The target is the bacterial putative monooxygenase YdhR.

Target sequence: MPILLQIDFPFQGPWGAEMSATMQGLAESIAQEPGLLWKIWTENPETSEAGGIYLFKDRPSAEAYLAMHTARLVGFGLPHVNAKLFEVNRELSAIDRGPIGS

Starting nanobody, numbered sequentially rather than by an antibody scheme: QVQLVESGGGLVQAGGSLRLSCAASGRTSNIFVVAWFRRAPGKEREFVAAIRWSGGSTYYTDSVKGRFTISRDHAKNTVSLQMNSLRPEDTAVYYCAAVLWDPDGNFYEGSWGQGTRVTVSA

Backbone model:
């Protein structure tokens, strides 16, 4: 059962292309995460928030990542992080062309 | 409130070993993970290892895999970092930190220790 992880946190920048340049190494590391199927990086300069939406192949993979990544984000100086795990409704997601695999 | 106290740092020759300890006290019930970080002279603080407070799953940065082992003693609320095959590049101040959580999905910086210095001589 694939598991969706939603993460958001307060963030003051950088944004856009500068974020991409700054975070490339982290993105390459996340791409190697066991059980990760994909991640979408999210940012909102207007509300000063950043985060990500992740799809994992199973709950143990998502939970392992959550433990490591929350520690990493606190180490980066982000004192507060919101994170939630969700099951995916496959039937509804397929109707809306959600990228949940075939 | 969670208080963390590190110990076990010191001077060691390359190839040697040290065991760091992080003693947790206070309100430990909301701890999600305890993690070790290190800060080398002139460098940014970096993640080293983490252990889930419940369940004991462990995570390591690539440069220490196979050499460092993080563990928890439930009875003593102590997290240890066994560091083997030490290299001069491991020289740093080592800090432990706690991440706290609540049922609403919030994760917080809990506390940091004051740090313990590890020096690895060539």
């Amino acid at each position: 059962m694939p598991i969706l992880l939603q993460i958001d946190f307060p963030f003051q920048g950088p944004w856009g292309a500068e974020m991409s340049a700054t975070m490339q190494g982290l993105a390459e590391s996340i791409a190697q995460e066991p059980g990760l199927l994909w991640k979408i990086w999210t940012e909102n300069p207007e509300t000063s928030e950043a985060g990500g939406i992740y799809l994992f192949k199973d709950r143990p993979s998502a939970e392992a990542y959550l433990a490591m990544h929350t520690a990493r984000l606190v180490g980066f100086g982000l004192p507060h992080v919101n994170a939630k795990l969700f099951e995916v409704n496959r039937e509804l997601s397929a109707i809306d062309r959600g990228p949940i695999g075939s | 409130q969670v208080q963390l106290v590190e110990s076990g740092g010191g001077l060691v020759q390359a190839g040697g070993s040290l065991r760091l300890s992080c003693a947790a006290s206070g309100r430990t019930s909301n701890i999600f993970v305890v993690a070790w970080f290190r800060r080398a002279p002139g460098k940014e603080r970096e993640f080293v290892a983490a252990i889930r407070w419940s369940g004991g799953s462990t995570y390591y940065t690539d440069s220490v895999k196979g050499r460092f082992t993080i563990s928890r003693d439930h009875a003593k609320n102590t997290v240890s970092l066994q560091m083997n095959s030490l290299r001069p590049e491991d020289t740093a101040v080592y800090y432990c930190a706690a991440v706290l959580w609540d049922p609403d999905g919030n994760f917080y910086e809990g506390s940091w220790g004051q740090g313990t210095r590890v020096t690895v001589s060539a």

All structures and outcomes here come from a structural model, so they are plausible predictions rather than measurements.

Q: In round 1, what do p.Ala35Met, p.Tyr59Leu and p.Val99Ser do to the starting nanobody?

A: Predicted affinity falls. Originally, binder Tyr59 in CDR2 rests against target Ala64, Ala67 and Met68, Val99 in CDR3 meets target Thr70, Ala71 and Val74, and framework Ala35 grazes target Ala71. The variant cannot be placed reliably. Serine may suit this largely nonpolar helical surface poorly, but no mutation is tested alone.

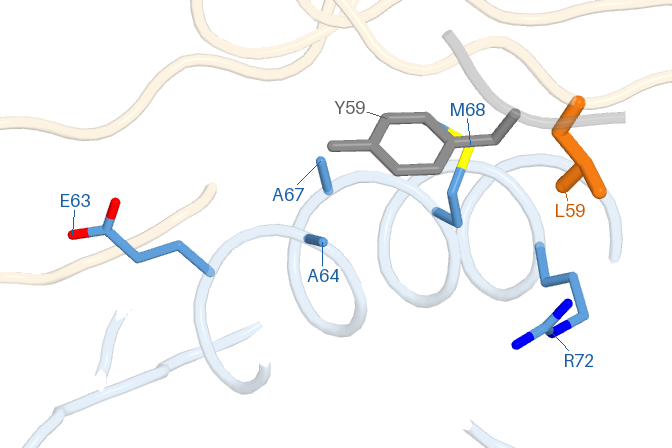
Binder p.Tyr59Leu near target Ala64, Ala67 and Met68, with the old side chain gray, the new one orange and target residues blue. Only one of the repeated predictions is pictured each time, with dashes for its possible hydrogen bonds; the text goes by what most predictions agree on, which may be fewer bonds.

Q: Round 2 tries p.Gly105Phe in CDR3. What happens?

A: Predicted affinity is about unchanged, so the starting design stays. Phenylalanine keeps the backbone hydrogen bond with target Ala83 and adds contact with target Lys84, but loses the bond to target Asn82. Gain and loss may cancel.

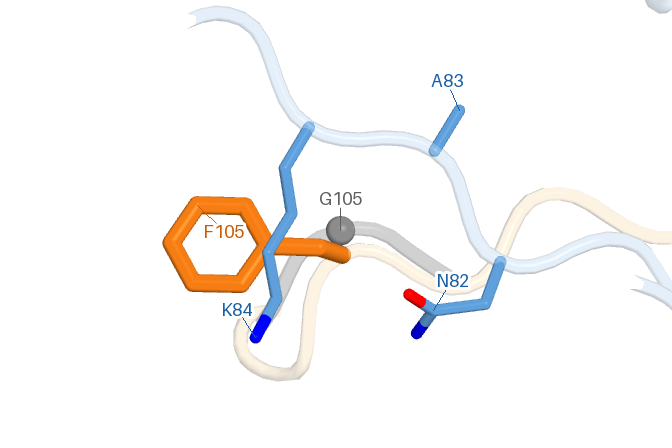
Binder p.Gly105Phe beside target Asn82, Ala83 and Lys84.

Q: How does round 3 fare with p.Arg52Met, p.Asn106Gln, p.Phe107Leu and p.Tyr108Leu?

A: The variant is expected to be a weaker binder. Beforehand, binder Arg52 touches target Ala67, Asn106 and Tyr108 both meet target His80, and Phe107 nestles against target Leu66, Thr70 and Ala83. Leucine may fill that last site less well than a ring, though no dependable structure shows this.

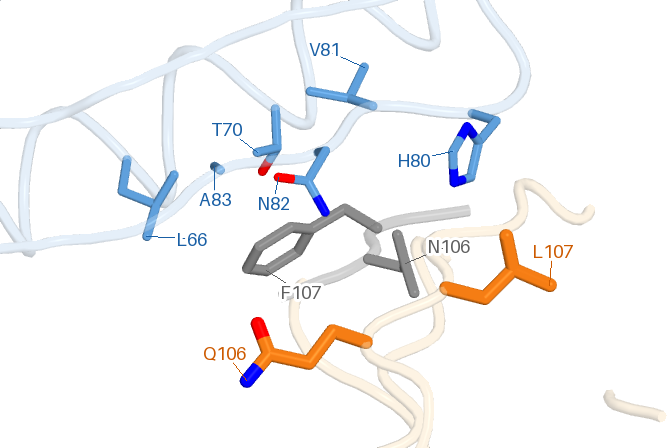
Binder p.Phe107Leu and p.Asn106Gln, overlaid on the earlier pose, near target Leu66, Thr70, His80 and Asn82.

Q: What follows from p.Phe32Ile, p.Val33Ile, p.Arg52Asn and p.Tyr108Arg in round 4?

A: Predicted affinity is lower. Binder Phe32 and Val33 in CDR1 originally join Arg52 around target Ala67, while Tyr108 leans on target His80. Disturbing both patches may be costly, but the new contacts are too uncertain to read.

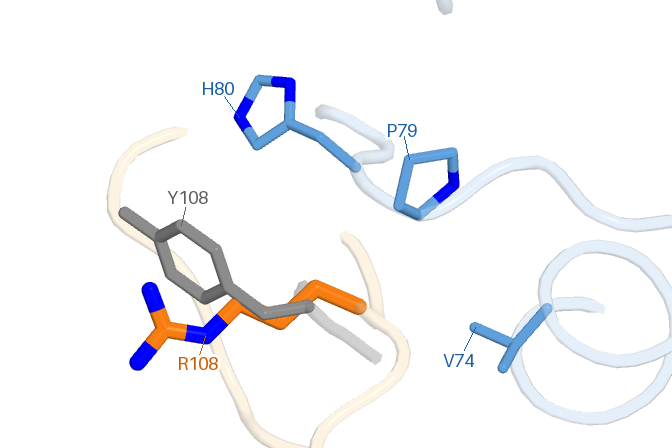
Binder p.Tyr108Arg, overlaid on the earlier pose, near target Val74, Pro79 and His80.

Q: Round 5 makes p.Asn106Arg alone. What is the effect?

A: Predicted affinity holds roughly steady, and the mutation is not kept. Like asparagine, arginine lies against target His80 and hydrogen-bonds to target Asn82. Its bond to that histidine disappears, as does binder Gly105's bond to target Asn82, at little apparent cost.

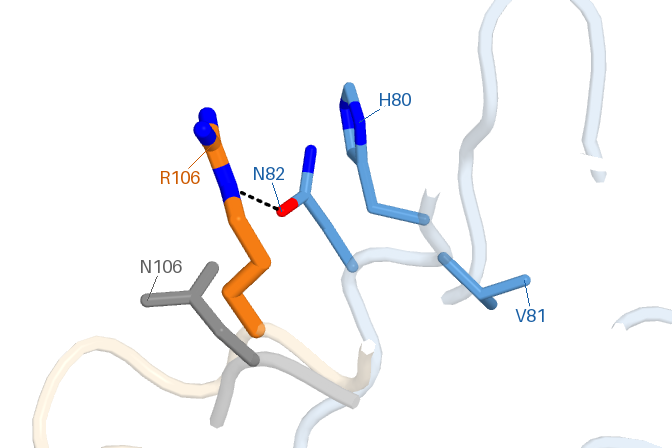
Binder p.Asn106Arg beside target His80, Val81 and Asn82.

Q: What comes of p.Phe32Tyr, p.Leu100Asp and p.Phe107Tyr in round 6?

A: Predicted affinity rises, making this the best design so far. Both tyrosines add a hydroxyl while preserving the old contacts: Tyr32 with target Leu66 and Ala67, and Tyr107 with target Leu66, Thr70 and Ala83, plus a backbone bond to target Val81. Binder position 100 has no consistent target contact before or after. The contacts therefore do not explain the gain, and all three mutations go forward together.

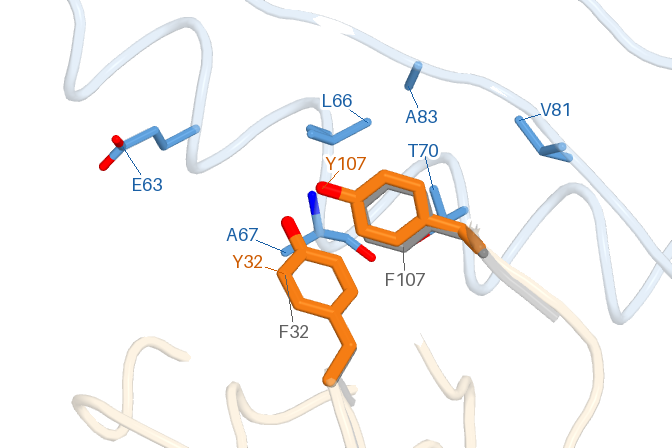
Binder p.Phe107Tyr and p.Phe32Tyr near target Leu66, Ala67, Thr70 and Ala83.

Q: Round 7 adds p.Ala50Ile, p.Tyr59Phe and p.Asn106Leu to that design. How does it compare?

A: The set is predicted to destabilize the complex. The binder shifts, Phe59 loses steady contact with the target helix, and Ile50 only brushes it. Leucine's side chain cannot make Asn106's hydrogen bonds to target His80 and Asn82. Binder Phe47 and Val99 also leave target Ala71, so several losses may contribute.

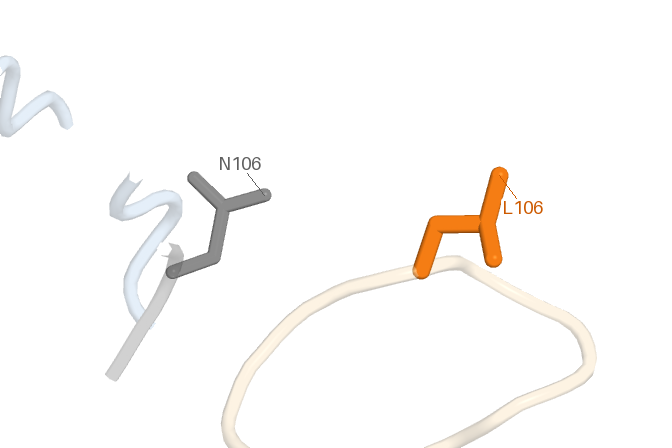
Binder p.Asn106Leu, with the old binder overlaid on the new pose.

Q: What do p.Arg52Leu, p.Tyr59Phe, p.Val99Asn and p.Tyr107Trp do in round 8?

A: Predicted affinity falls sharply, and no trustworthy binding arrangement emerges. Tryptophan may be too bulky for Tyr107's place beside target Leu66, Thr70 and Ala83, and asparagine too polar for Val99's place against target Ala71 and Val74.

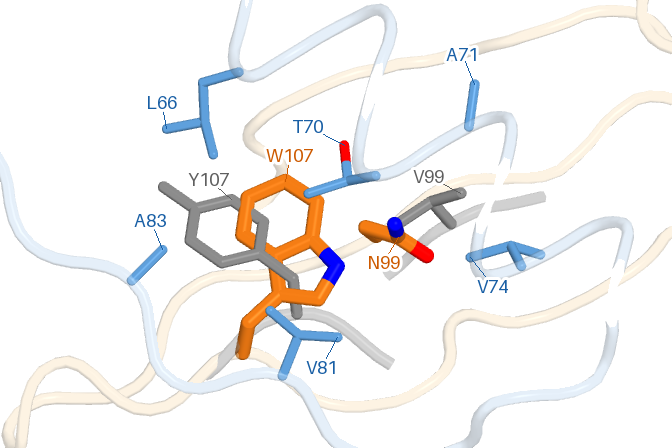
Binder p.Tyr107Trp and p.Val99Asn near target Leu66, Thr70, Ala71 and Val74.

Q: Round 9 combines p.Arg52Gly, p.Tyr59His, p.Asn106Phe and p.Tyr107Phe. What results?

A: A much weaker binder is expected. Its placement is uncertain, but glycine removes the side chain that meets target Ala67, and Phe106 lacks the polar group that bonds to target His80 and Asn82. Either could matter, as could the two ring swaps.

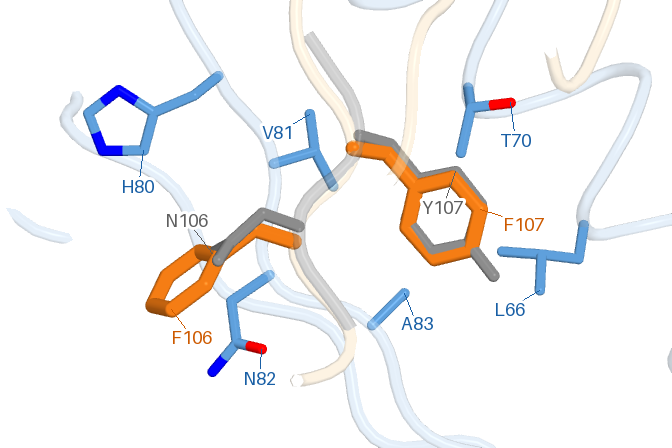
Binder p.Tyr107Phe and p.Asn106Phe near target Leu66, Thr70, His80 and Asn82.

Q: How do p.Arg52Gly, p.Tyr107Trp and p.Glu109Tyr perform in round 10?

A: Predicted affinity is far lower. In the best design so far, binder Glu109 touches target Val74 and Pro79, forming a backbone bond with the latter. Two larger CDR3 side chains might crowd the interface, though the model offers no reliable geometry to check.

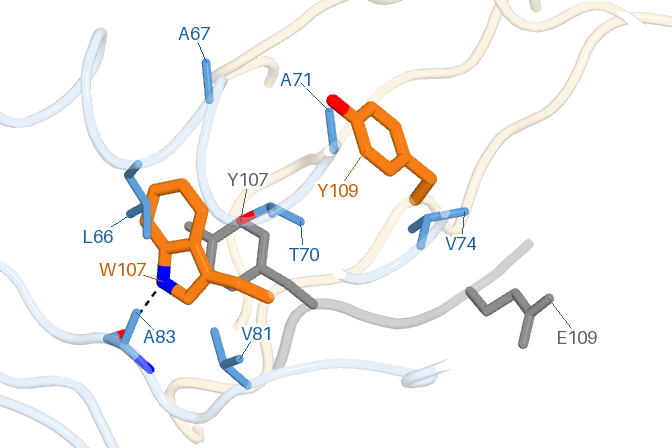
Binder p.Tyr107Trp and p.Glu109Tyr near target Leu66, Thr70, Val74 and Val81.

Q: Round 11 applies p.Asn106Arg to the round 6 design. What happens?

A: Predicted affinity falls. Arginine again touches target His80 and bonds to target Asn82, and binder Gly105 again loses its bond to that asparagine. This time binder Tyr32 also leaves target Leu66, and Glu109 loses its backbone bond with target Pro79. The contrast with round 5 suggests that arginine's effect depends on the surrounding sequence.

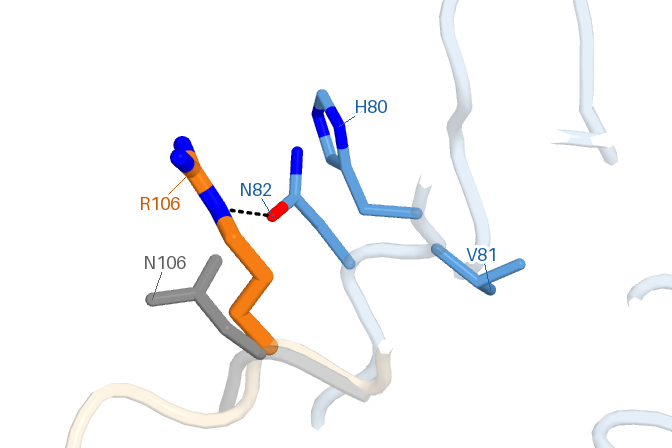
Binder p.Asn106Arg with target His80, Val81 and Asn82.

Q: What does p.Tyr59Phe do by itself in round 12?

A: It is predicted to destabilize the complex. The ring still covers target Ala64, Ala67 and Met68, but binder Phe47 leaves target Ala71, and Gly105 loses its bonds to target Asn82 and Ala83. New contacts from binder Tyr107 and Tyr108 apparently do not compensate. The hydroxyl seems to help seat the binder, although it shows no direct hydrogen bond to the target.

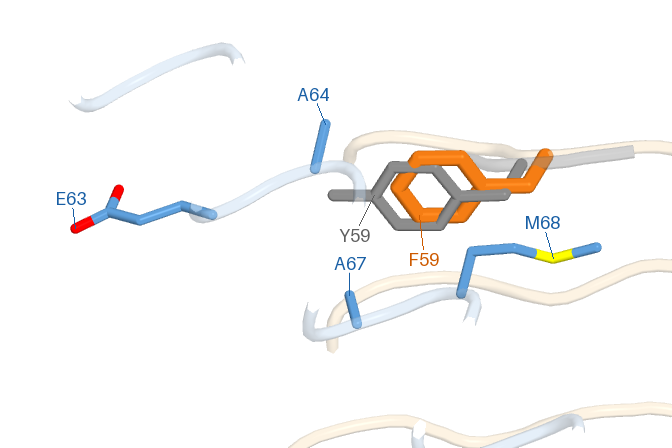
Binder p.Tyr59Phe beside target Glu63, Ala64, Ala67 and Met68.

Q: Round 13 brings p.Val33Thr, p.Arg52Gly and p.Tyr59Asp. How does the design respond?

A: Predicted affinity drops steeply, and the binder's position becomes unclear. All three original side chains contact target Ala67. Replacing them with polar groups or glycine probably removes nonpolar cover from the helix.

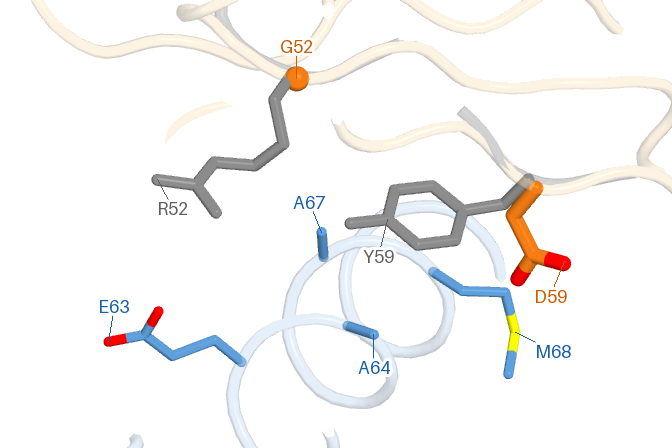
Binder p.Tyr59Asp and p.Arg52Gly, overlaid on the earlier pose, near target Glu63, Ala64, Ala67 and Met68.

Q: What about p.Gly105Arg, p.Asn106Gly and p.Tyr107Phe in round 14?

A: This variant is expected to bind more weakly. Binder Phe107 retains the tyrosine's contacts, but positions 105 and 106 lose their hydrogen bonds to target His80, Asn82 and Ala83 and merely skim the strand. Looser pairing with that strand is a plausible cause.

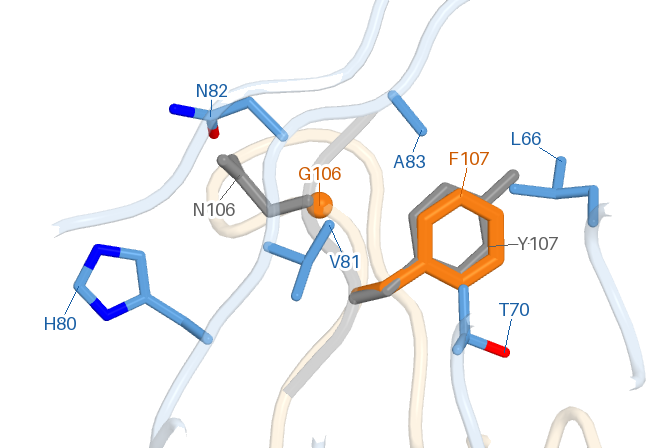
Binder p.Tyr107Phe and p.Asn106Gly near target His80, Val81, Asn82 and Ala83.

Q: Round 15 tests p.Asp104Leu, p.Tyr107Phe and p.Tyr108Arg. What is the outcome?

A: Together they are predicted to destabilize the complex greatly, leaving no credible bound structure. Binder Asp104 originally only grazes target Asn82 and Lys84, whereas Tyr108 rests on target His80. Losing that ring may matter, as in round 4, but neither round isolates it.

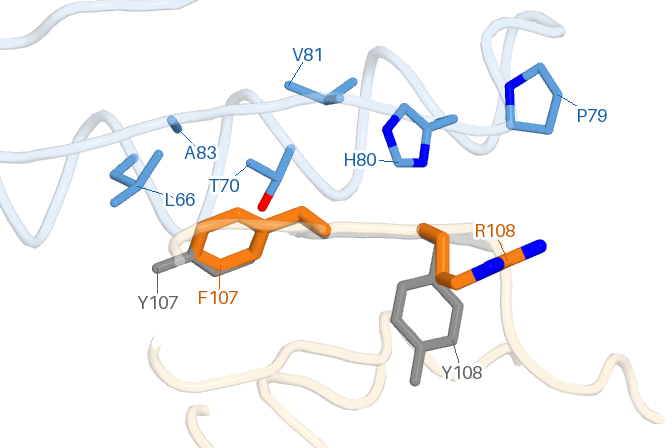
Binder p.Tyr107Phe and p.Tyr108Arg near target Leu66, Thr70, Pro79 and His80.

Q: How does round 16 fare with p.Arg52Lys, p.Asp102Asn, p.Asn106Arg and p.Glu109Ile?

A: Predicted affinity is higher, and all four join the best design so far. Binder Lys52 keeps contact with target Ala67 and gains a salt bridge to target Glu63. Ile109 offers target Val74 a nonpolar partner but gives up target Pro79. Arg106 engages target His80 and Asn82, while Asn102 has no lasting target contact. The salt bridge may help outweigh losses, including binder Val99's contact with target Thr70, but no single mutation can be credited.

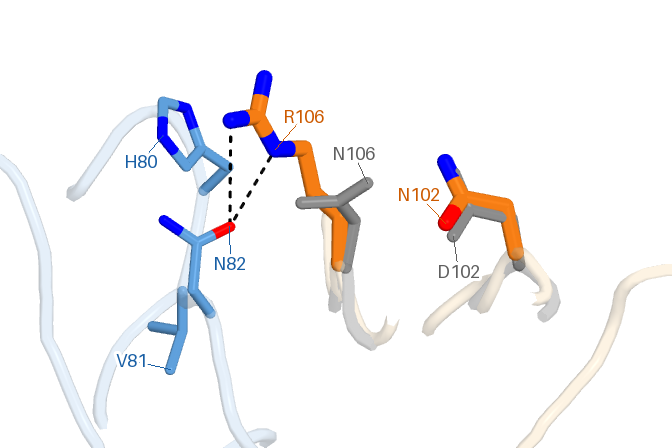
Binder p.Asn106Arg and p.Asp102Asn with target His80, Val81 and Asn82.

Q: What follows from p.Tyr59Lys, p.Gly105Ala, p.Arg106Lys and p.Tyr107Asp in round 17?

A: Predicted affinity falls a long way. The binder shifts, and position 107 abandons target Leu66, Thr70, Val81 and Ala83 for target His80 and Asn82. Lys59 retains only target Met68, Ala105 loses the backbone bond with target Ala83, and Lys106 scarcely reaches target Asn82. Charged groups probably substitute poorly for the two rings.

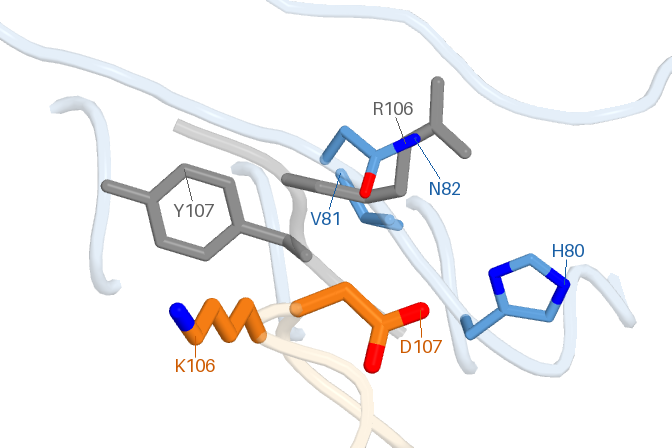
Binder p.Tyr107Asp and p.Arg106Lys near target His80, Val81 and Asn82, with the old binder overlaid on the new pose.

Q: Round 18 tries p.Trp101Val in CDR3. What happens?

A: The variant is expected to be a stronger binder, and the mutation is kept. Neither side chain contacts the target consistently, so contacts do not explain this. An indirect effect on the loop's shape is possible.

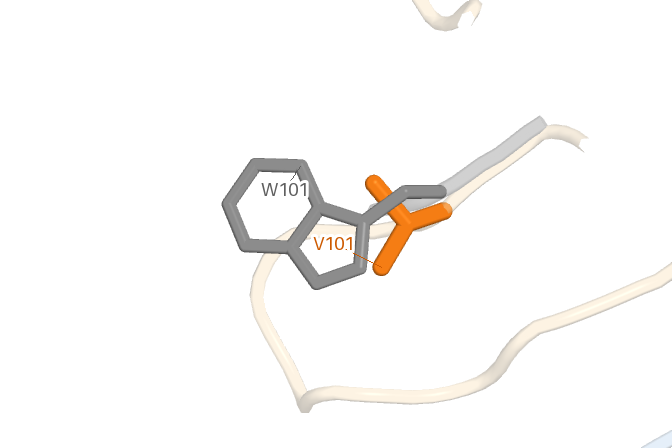
Binder p.Trp101Val in close-up.

The overall best design carries the mutations of rounds 6, 16 and 18. Its predicted affinity is far higher than the starting nanobody's, with moderate confidence in the modelled interface.

Final sequence: QVQLVESGGGLVQAGGSLRLSCAASGRTSNIYVVAWFRRAPGKEREFVAAIKWSGGSTYYTDSVKGRFTISRDHAKNTVSLQMNSLRPEDTAVYYCAAVDVNPDGRYYIGSWGQGTRVTVSA

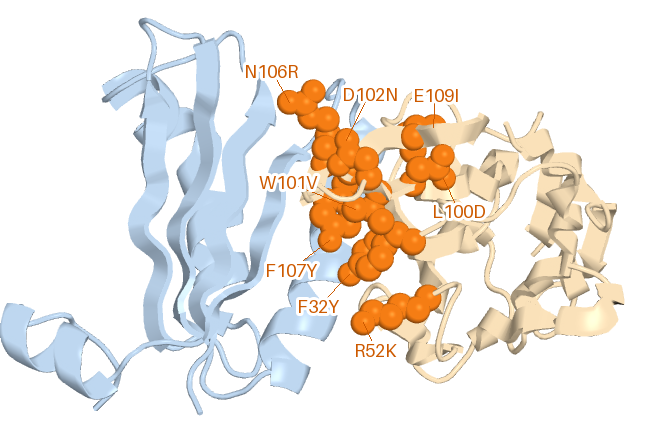
The final complex, with the target pale blue, the binder pale orange and side chains that differ from the start as orange spheres.

The predictions favor a binder that covers the target's helical face from Glu63 to Gly75 and pairs with the neighboring strand. On the helix, this means aromatic and nonpolar side chains: binder Tyr32, Tyr59, Val99 and Ile109, supported by framework Phe37, Phe47 and Trp112. Tyrosine is preferred to phenylalanine at 59, and Lys52 supplies a positive charge for target Glu63.

Along the strand, the favored design keeps backbone bonds from binder Gly105 and Tyr107 to target Ala83 and Val81, respectively. It has a single aromatic ring at 107, a hydrogen-bonding side chain at 106 for target Asn82, and Tyr108 against target His80. Valine is preferred to tryptophan at binder position 101.

The predictions argue against glycine at binder position 52, charge at 59, polar residues at 99, tryptophan or aspartate at 107, and losing the ring at 108, although each of these appears only alongside other mutations.